The starting design is a nanobody that meets its target, a DUF2325 domain-containing protein from Sandaracinus amylolyticus, with its framework face, CDR2 and CDR3. All structures and outcomes here are computed, and none has been checked by experiment.

Target sequence: MRLALIGGISRSADTYRKLAGDMGHALEVHDGEVGGRGSVGLRSVIARADVVLVLTDVNSHGAVGIARREAREAGKPAVLLRRCGLARLRALLETL

Starting nanobody: EVQLVESGGGLVQAGGSLRLSCVASGITISNNNMAWYRQPPGNERDWVATIFPRGAIYADSVKGRFTVSRDNAKNTLYLQMNSLEPEDTATYYCWDNSNRIWGQGTLVTVSS

Backbone model:
Amino acid sequence: MRLALIGGISRSADTYRKLAGDMGHALEVHDGEVGGRGSVGLRSVIARADVVLVLTDVNSHGAVGIARREAREAGKPAVLLRRCGLARLRALLETL
Amino acid sequence: EVQLVESGGGLVQAGGSLRLSCVASGITISNNNMAWYRQPPGNERDWVATIFPRGAIYADSVKGRFTVSRDNAKNTLYLQMNSLEPEDTATYYCWDNSNRIWGQGTLVTVSS
Repeated sequence: MRLALIGGISRSADTYRKLAGDMGHALEVHDGEVGGRGSVGLRSVIARADVVLVLTDVNSHGAVGIARREAREAGKPAVLLRRCGLARLRALLETL
Repeated sequence: EVQLVESGGGLVQAGGSLRLSCVASGITISNNNMAWYRQPPGNERDWVATIFPRGAIYADSVKGRFTVSRDNAKNTLYLQMNSLEPEDTATYYCWDNSNRIWGQGTLVTVSS
């Protein structure tokens, strides 16, 4: 399945993508920026995903709200996570 | 023709339980991403639970109280709702993400 991680740190993104890939999934990371045309990119990432993971510690309240609305409009589950380390991502992927 | 038909809604007291059914016709749902959504009166439709071929995920507000499941032989999606609260009052909708179709909904009213 395809997952979108909203608010992920780009330096760690390759490690997260590799973990998902090793488990038979694809992970797309978006930095959570919604200013200007940023919301168009976010909508596209959500549209490609089967599951949307929204990090609440690193995103603004506005960005969380937009991600939730876009996921709802696209019929995609939006899981809110305060933090998402590799162990939490693995545990989530095991339920898929 | 593809159809999703929900049933099992009704009036229930707080603390009670209900099981909703969503019968699919015209498609086989066994490998589809299927979901339950709910629309409280006067509010937007909210995600409740999604079932995948191998697992399920839940909104925080229902985790531990609701269970989504499917019976492939009956081509039916279920939502078991336990420990119901007045805030669970809504019209519940079945969603097939693979075919992008909604059911017509079943009303659940939870009274105190």

Numbering is sequential along each chain, not by an antibody scheme. In the binder's CDR2, Phe52 rests against target Met1, Val51 and Leu96, and Ile57 against target Val51 and Pro77. Binder Trp47 and Thr50 also lie on that proline. Binder Tyr37, Trp95 and Arg100 hydrogen-bond to the backbone of the target's Ala74–Gly75 turn, while binder Glu44 forms a salt bridge with target Arg72. Each design is compared with the incumbent, the best so far.

## Design 1

What happens with tyrosine in place of Phe52 and aspartate in place of Ile57 in the binder's CDR2?

The design ranks far worse and has no reliable pose. Both original side chains cover nonpolar surface around target Val51. Burying a hydroxyl and a negative charge there is probably costly, though their effects cannot be separated.

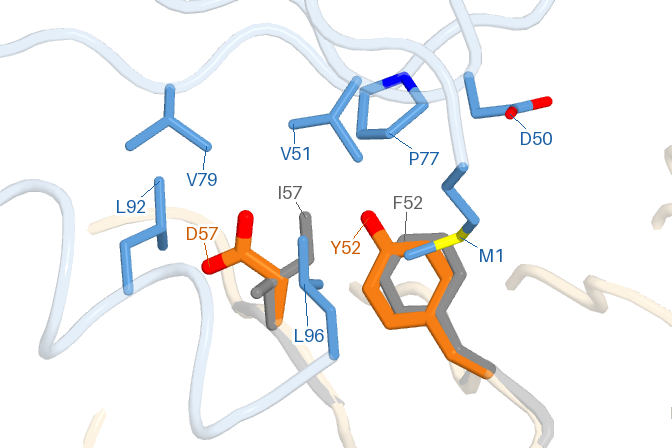
Tyr52 and Asp57 laid onto the earlier pose near target Met1, Val51, Pro77 and Leu96, with old side chains gray, new ones orange and target residues blue. In every panel, a dashed line is a polar contact in that particular model; the text goes by what most predictions agree on, which may be fewer bonds.

## Design 2

How does the binder fare with tyrosine in place of Phe52 and leucine in place of Arg100?

It ranks far worse, and its placement becomes uncertain. Leucine's side chain cannot supply the hydrogen bond that arginine gives the backbone of target Ala74, and tyrosine adds polarity to a hydrophobic contact. Either could be responsible.

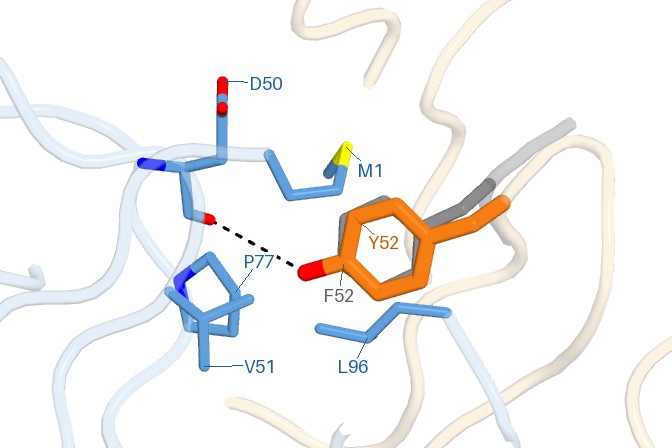
Tyrosine in place of Phe52, with target Met1, Val51 and Leu96.

## Design 3

What follows from aspartate in place of the binder's Asn33 and glycine in place of its Phe52?

The result ranks far worse, with no dependable docking. Glycine removes the ring that spans target Met1, Val51 and Leu96. Asn33, in CDR1, only grazes target Met1 and Asp50, but an aspartate there might be repelled by the latter.

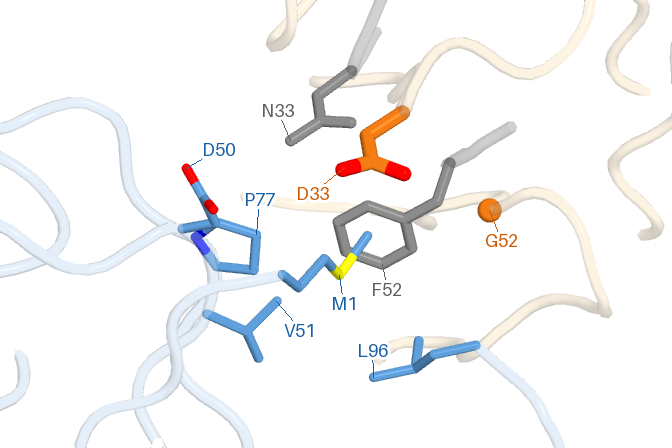
Gly52 and Asp33, with target Met1, Asp50, Val51 and Leu96.

## Design 4

What if the binder has tyrosine in place of Phe52 and leucine in place of Gly55?

This pair ranks far worse and leaves the pose unresolved. Gly55 just brushes target Thr95, and leucine may restrict a loop shape that glycine allows. Tyr52 is a recurring suspect, but it has not appeared alone.

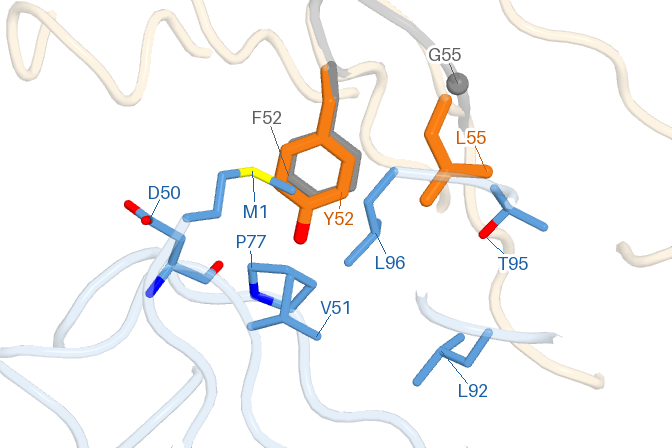
Tyr52 and Leu55 laid onto the earlier pose, near target Val51, Thr95 and Leu96.

## Design 5

Where do aspartate in place of Asn33 and valine in place of Phe52 leave the binder?

It ranks far worse, without a trustworthy pose. Valine is hydrophobic but may be too short to cover what phenylalanine covers. The accompanying aspartate, near target Asp50, could also explain the loss.

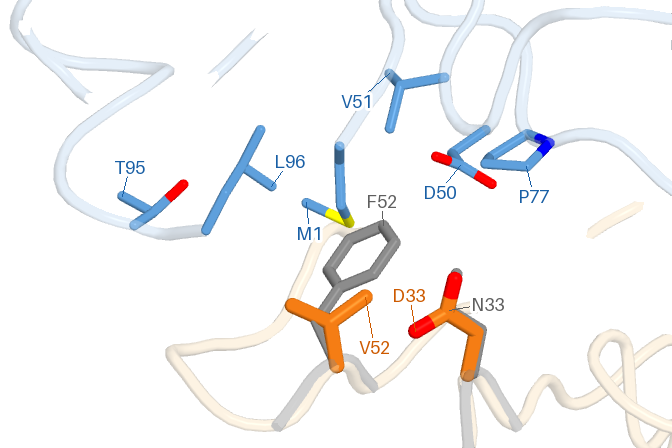
Val52 and Asp33 laid onto the earlier pose, near target Met1, Asp50, Val51 and Leu96.

## Design 6

What does methionine in place of the binder's Thr50 do by itself?

It ranks worse. Methionine lies against target Pro77 as threonine does, but binder Ile57 loses its hold on that proline, and binder Glu44 its salt bridge to target Arg72. The longer side chain may nudge the two surfaces out of register.

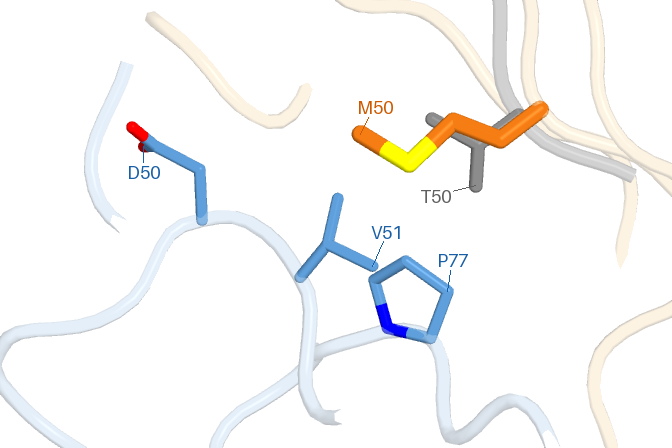
Methionine in place of Thr50, with target Asp50, Val51 and Pro77.

## Design 7

How does the binder respond to lysine in place of Arg54 and tyrosine in place of Ala56?

The design ranks better and becomes the incumbent, so both replacements carry forward. Position 54 stays at the fringe, by target Leu96. Whereas Ala56 hardly reaches target Thr95, Tyr56 hydrogen-bonds to it through its own backbone, including a backbone-to-backbone link. Binder Ile57 gains packing on target Val79 and Leu92, and binder Asp60 pairs with target Arg88. The tyrosine plausibly helps by reseating CDR2, although this design does not isolate it.

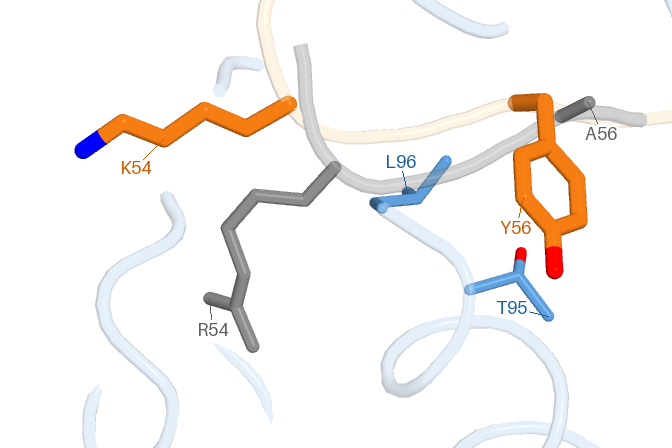
Tyr56 and Lys54, with target Thr95 and Leu96.

## Design 8

What comes of tyrosine in place of Phe52 and phenylalanine in place of Asn97 in the new incumbent?

The combination ranks far worse, and no convincing pose emerges. Asn97, in CDR3, sits loosely beside target Ala74, Gly75 and Lys76, where a bulky ring may not fit. Tyr52 again clouds the interpretation, since every design carrying it fares this way.

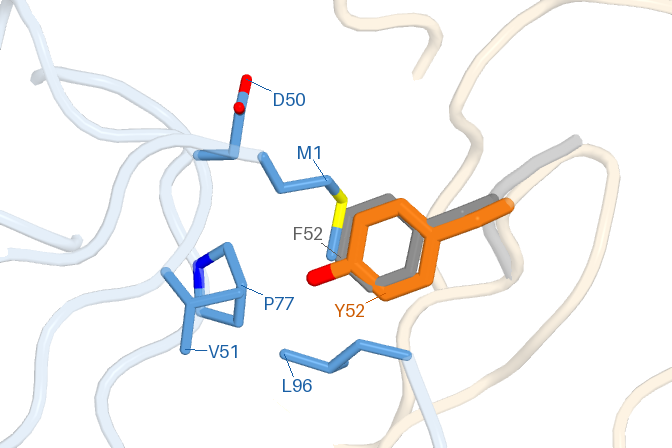
Tyr52 laid onto the earlier pose, near target Met1, Val51 and Leu96.

## Design 9

What is the effect of methionine in place of the binder's Lys54 and threonine in place of its Tyr56?

The design ranks worse. Met54 remains marginal, while Thr56 loses the hydrogen bonds to target Thr95. Binder Ile57 slips from target Val79 and Leu92 back to Val51, and the salt bridge to target Arg88 disappears. This near reversal of the earlier gains suggests that a small residue at 56 seats the loop less well.

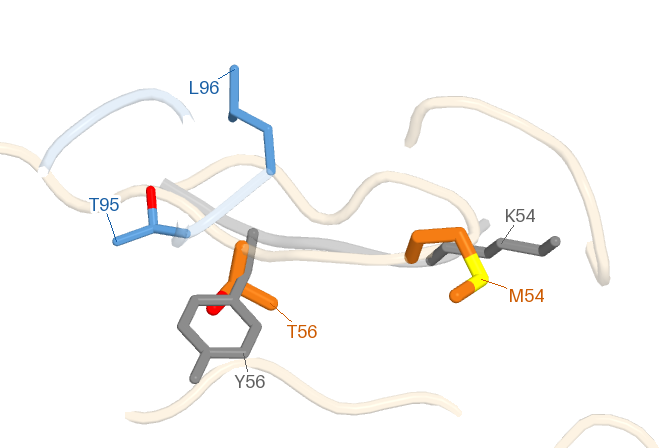
Thr56 and Met54, with target Thr95 and Leu96.

## Design 10

Does glutamine in place of the binder's Asn97 change anything?

It ranks better, and Gln97 carries forward in the new incumbent. Asparagine only skims the target, whereas glutamine hydrogen-bonds to the backbone of target Asp50 and lies against Lys76. One extra methylene apparently brings the same amide within reach. The gain comes despite the loss of binder Asp60's salt bridge to target Arg88.

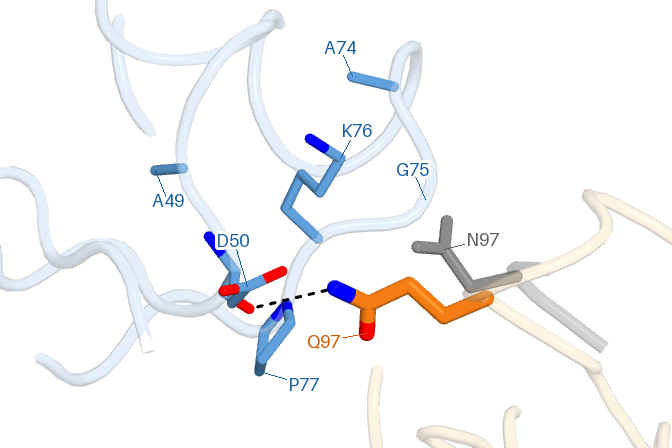
Glutamine in place of Asn97, with target Asp50, Gly75 and Lys76.

## Design 11

What does proline in place of Asn33 do in the binder's CDR1?

This replacement ranks far worse. A faint contact with target Asp50 vanishes, and binder Gln97 no longer rests on target Lys76. Those changes hardly explain so large a drop. Proline, with its constrained backbone and missing amide hydrogen, may disturb the nanobody's own structure.

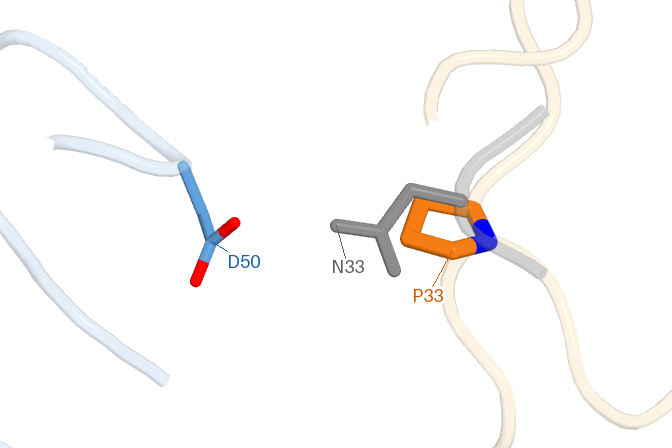
Proline in place of Asn33, with target Asp50.

## Design 12

How do valine in place of Thr50 and isoleucine in place of Tyr56 suit the binder?

The ranking is essentially unchanged, and the incumbent stays. Valine, shaped like threonine, packs on target Pro77, which Thr50 by now scarcely touches. Ile56 keeps the backbone-to-backbone bond with target Thr95 but drops the other hydrogen bond, so the main-chain link needs no aromatic ring. New contacts, from binder Asn33, Asp46 and Trp47 to target Asp50, Arg72 and Ala78 respectively, bring no net gain.

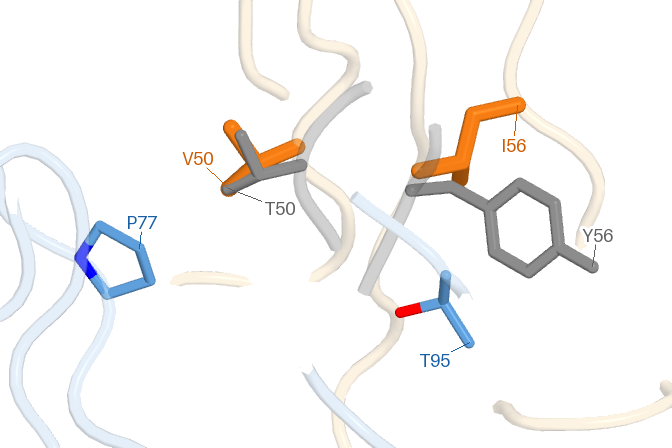
Ile56 and Val50, with target Pro77 and Thr95.

## Design 13

What if the binder returns to arginine in place of Lys54?

It ranks about level with the incumbent, which is kept. Both positive side chains merely graze target Leu96. That indifference points to Tyr56 as the likely source of the gain in design 7.

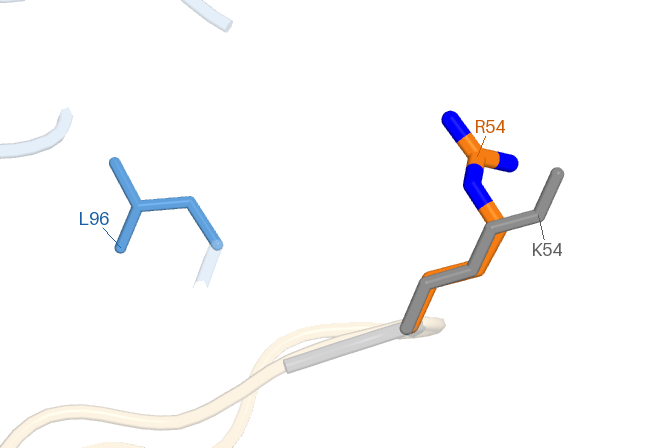
Arginine in place of Lys54, with target Leu96.

## Design 14

How does the binder fare with leucine in place of Thr50 and glycine in place of Arg100?

The pair ranks far worse. Leucine packs on target Pro77, but glycine gives up the bond to target Ala74. Binder Tyr37 also leaves target Gly75, and binder Tyr56 loses its backbone-to-backbone bond with target Thr95. Fresh contacts from binder Trp47, Lys54 and Gly55 do not compensate. Added bulk at 50, the missing arginine or both may have shifted the binder.

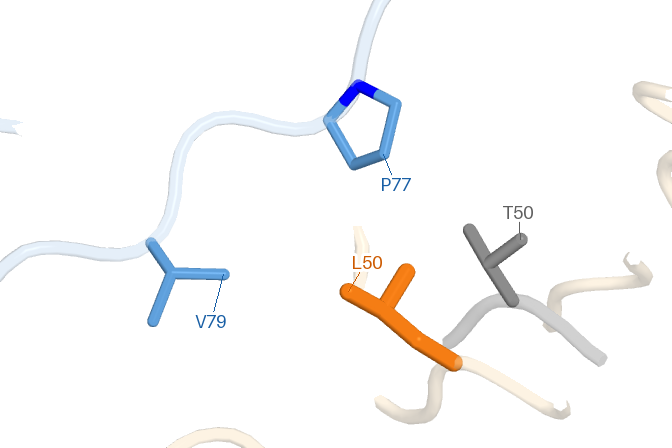
Leucine in place of Thr50, with target Pro77 and Val79.

## Design 15

What happens with isoleucine in place of the binder's Phe52 and leucine in place of its Ile57?

Although both replacements are hydrophobic, the design ranks far worse. Ile52 reaches target Met1 and Leu96 but not Val51, and position 57 moves from target Val79 to Val51 and Leu96. The patch seems to select for shape as well as nonpolar character, though neither replacement is isolated.

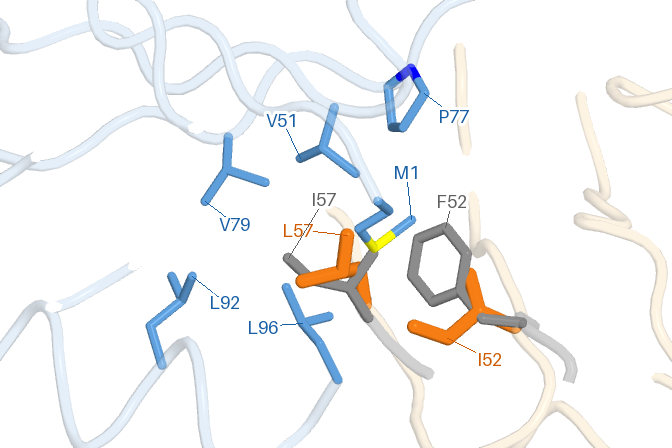
Leu57 and Ile52, with target Met1, Val51, Val79 and Leu96.

## Design 16

What results from leucine in place of Tyr56 and threonine in place of Trp95 in the binder?

This design ranks far worse. Leu56 retains the backbone-to-backbone bond to target Thr95, but the threonine cannot reproduce tryptophan's packing and hydrogen bond at target Gly75. Binder Gln97 and Arg100 lose their bonds to the target's backbone too. Tryptophan's removal is the likelier cause, as its ring may hold CDR3 in position.

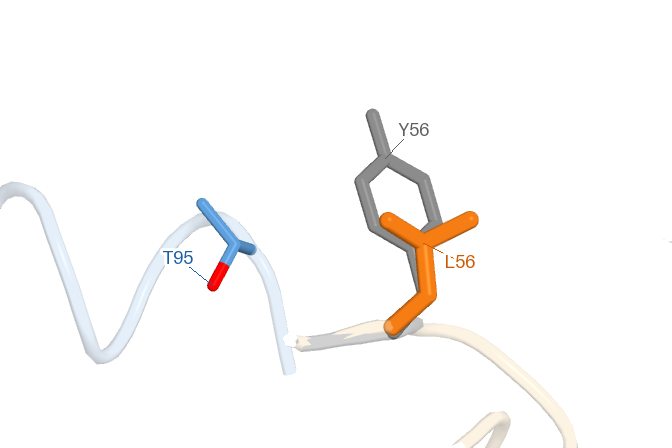
Leucine in place of Tyr56, with target Thr95.

## What this target wants

The best overall is design 10, with lysine in place of Arg54, tyrosine in place of Ala56 and glutamine in place of Asn97. It ranks far better than the start, and its interface is predicted with confidence.

Final nanobody: EVQLVESGGGLVQAGGSLRLSCVASGITISNNNMAWYRQPPGNERDWVATIFPKGYIYADSVKGRFTVSRDNAKNTLYLQMNSLEPEDTATYYCWDQSNRIWGQGTLVTVSS

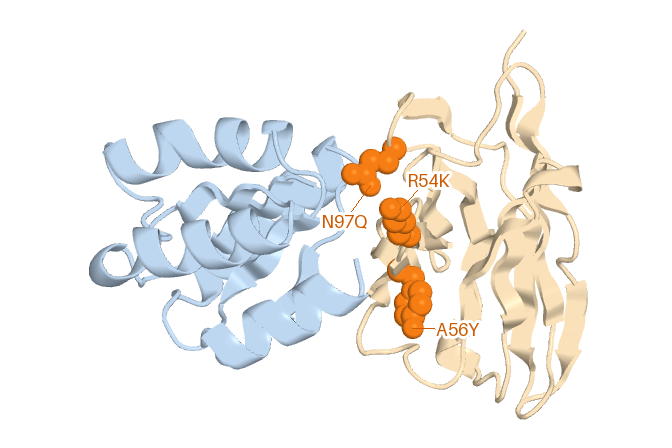
The final complex, with the target pale blue, the binder pale orange and the side chains that differ from the start as orange spheres.

The predictions favor hydrogen-bond donors around the target's exposed backbone: binder Tyr37, Trp95 and Arg100 at the Ala74–Lys76 turn, and Gln97 reaching target Asp50. They also favor well-fitted nonpolar side chains, with binder Phe52 over target Met1, Val51 and Leu96, Ile57 on target Val79, and Trp47 along target Pro77 to Val79. Binder Glu44 retains its pairing with target Arg72.

A large, mainly hydrophobic residue at binder position 56 appears to support backbone pairing with target Thr95, while position 54 accepts either lysine or arginine. The predictions argue against proline at binder position 33 and long side chains at 50. Replacing binder Phe52, Ile57, Trp95 or Arg100 is also best avoided, although each was changed only alongside another replacement.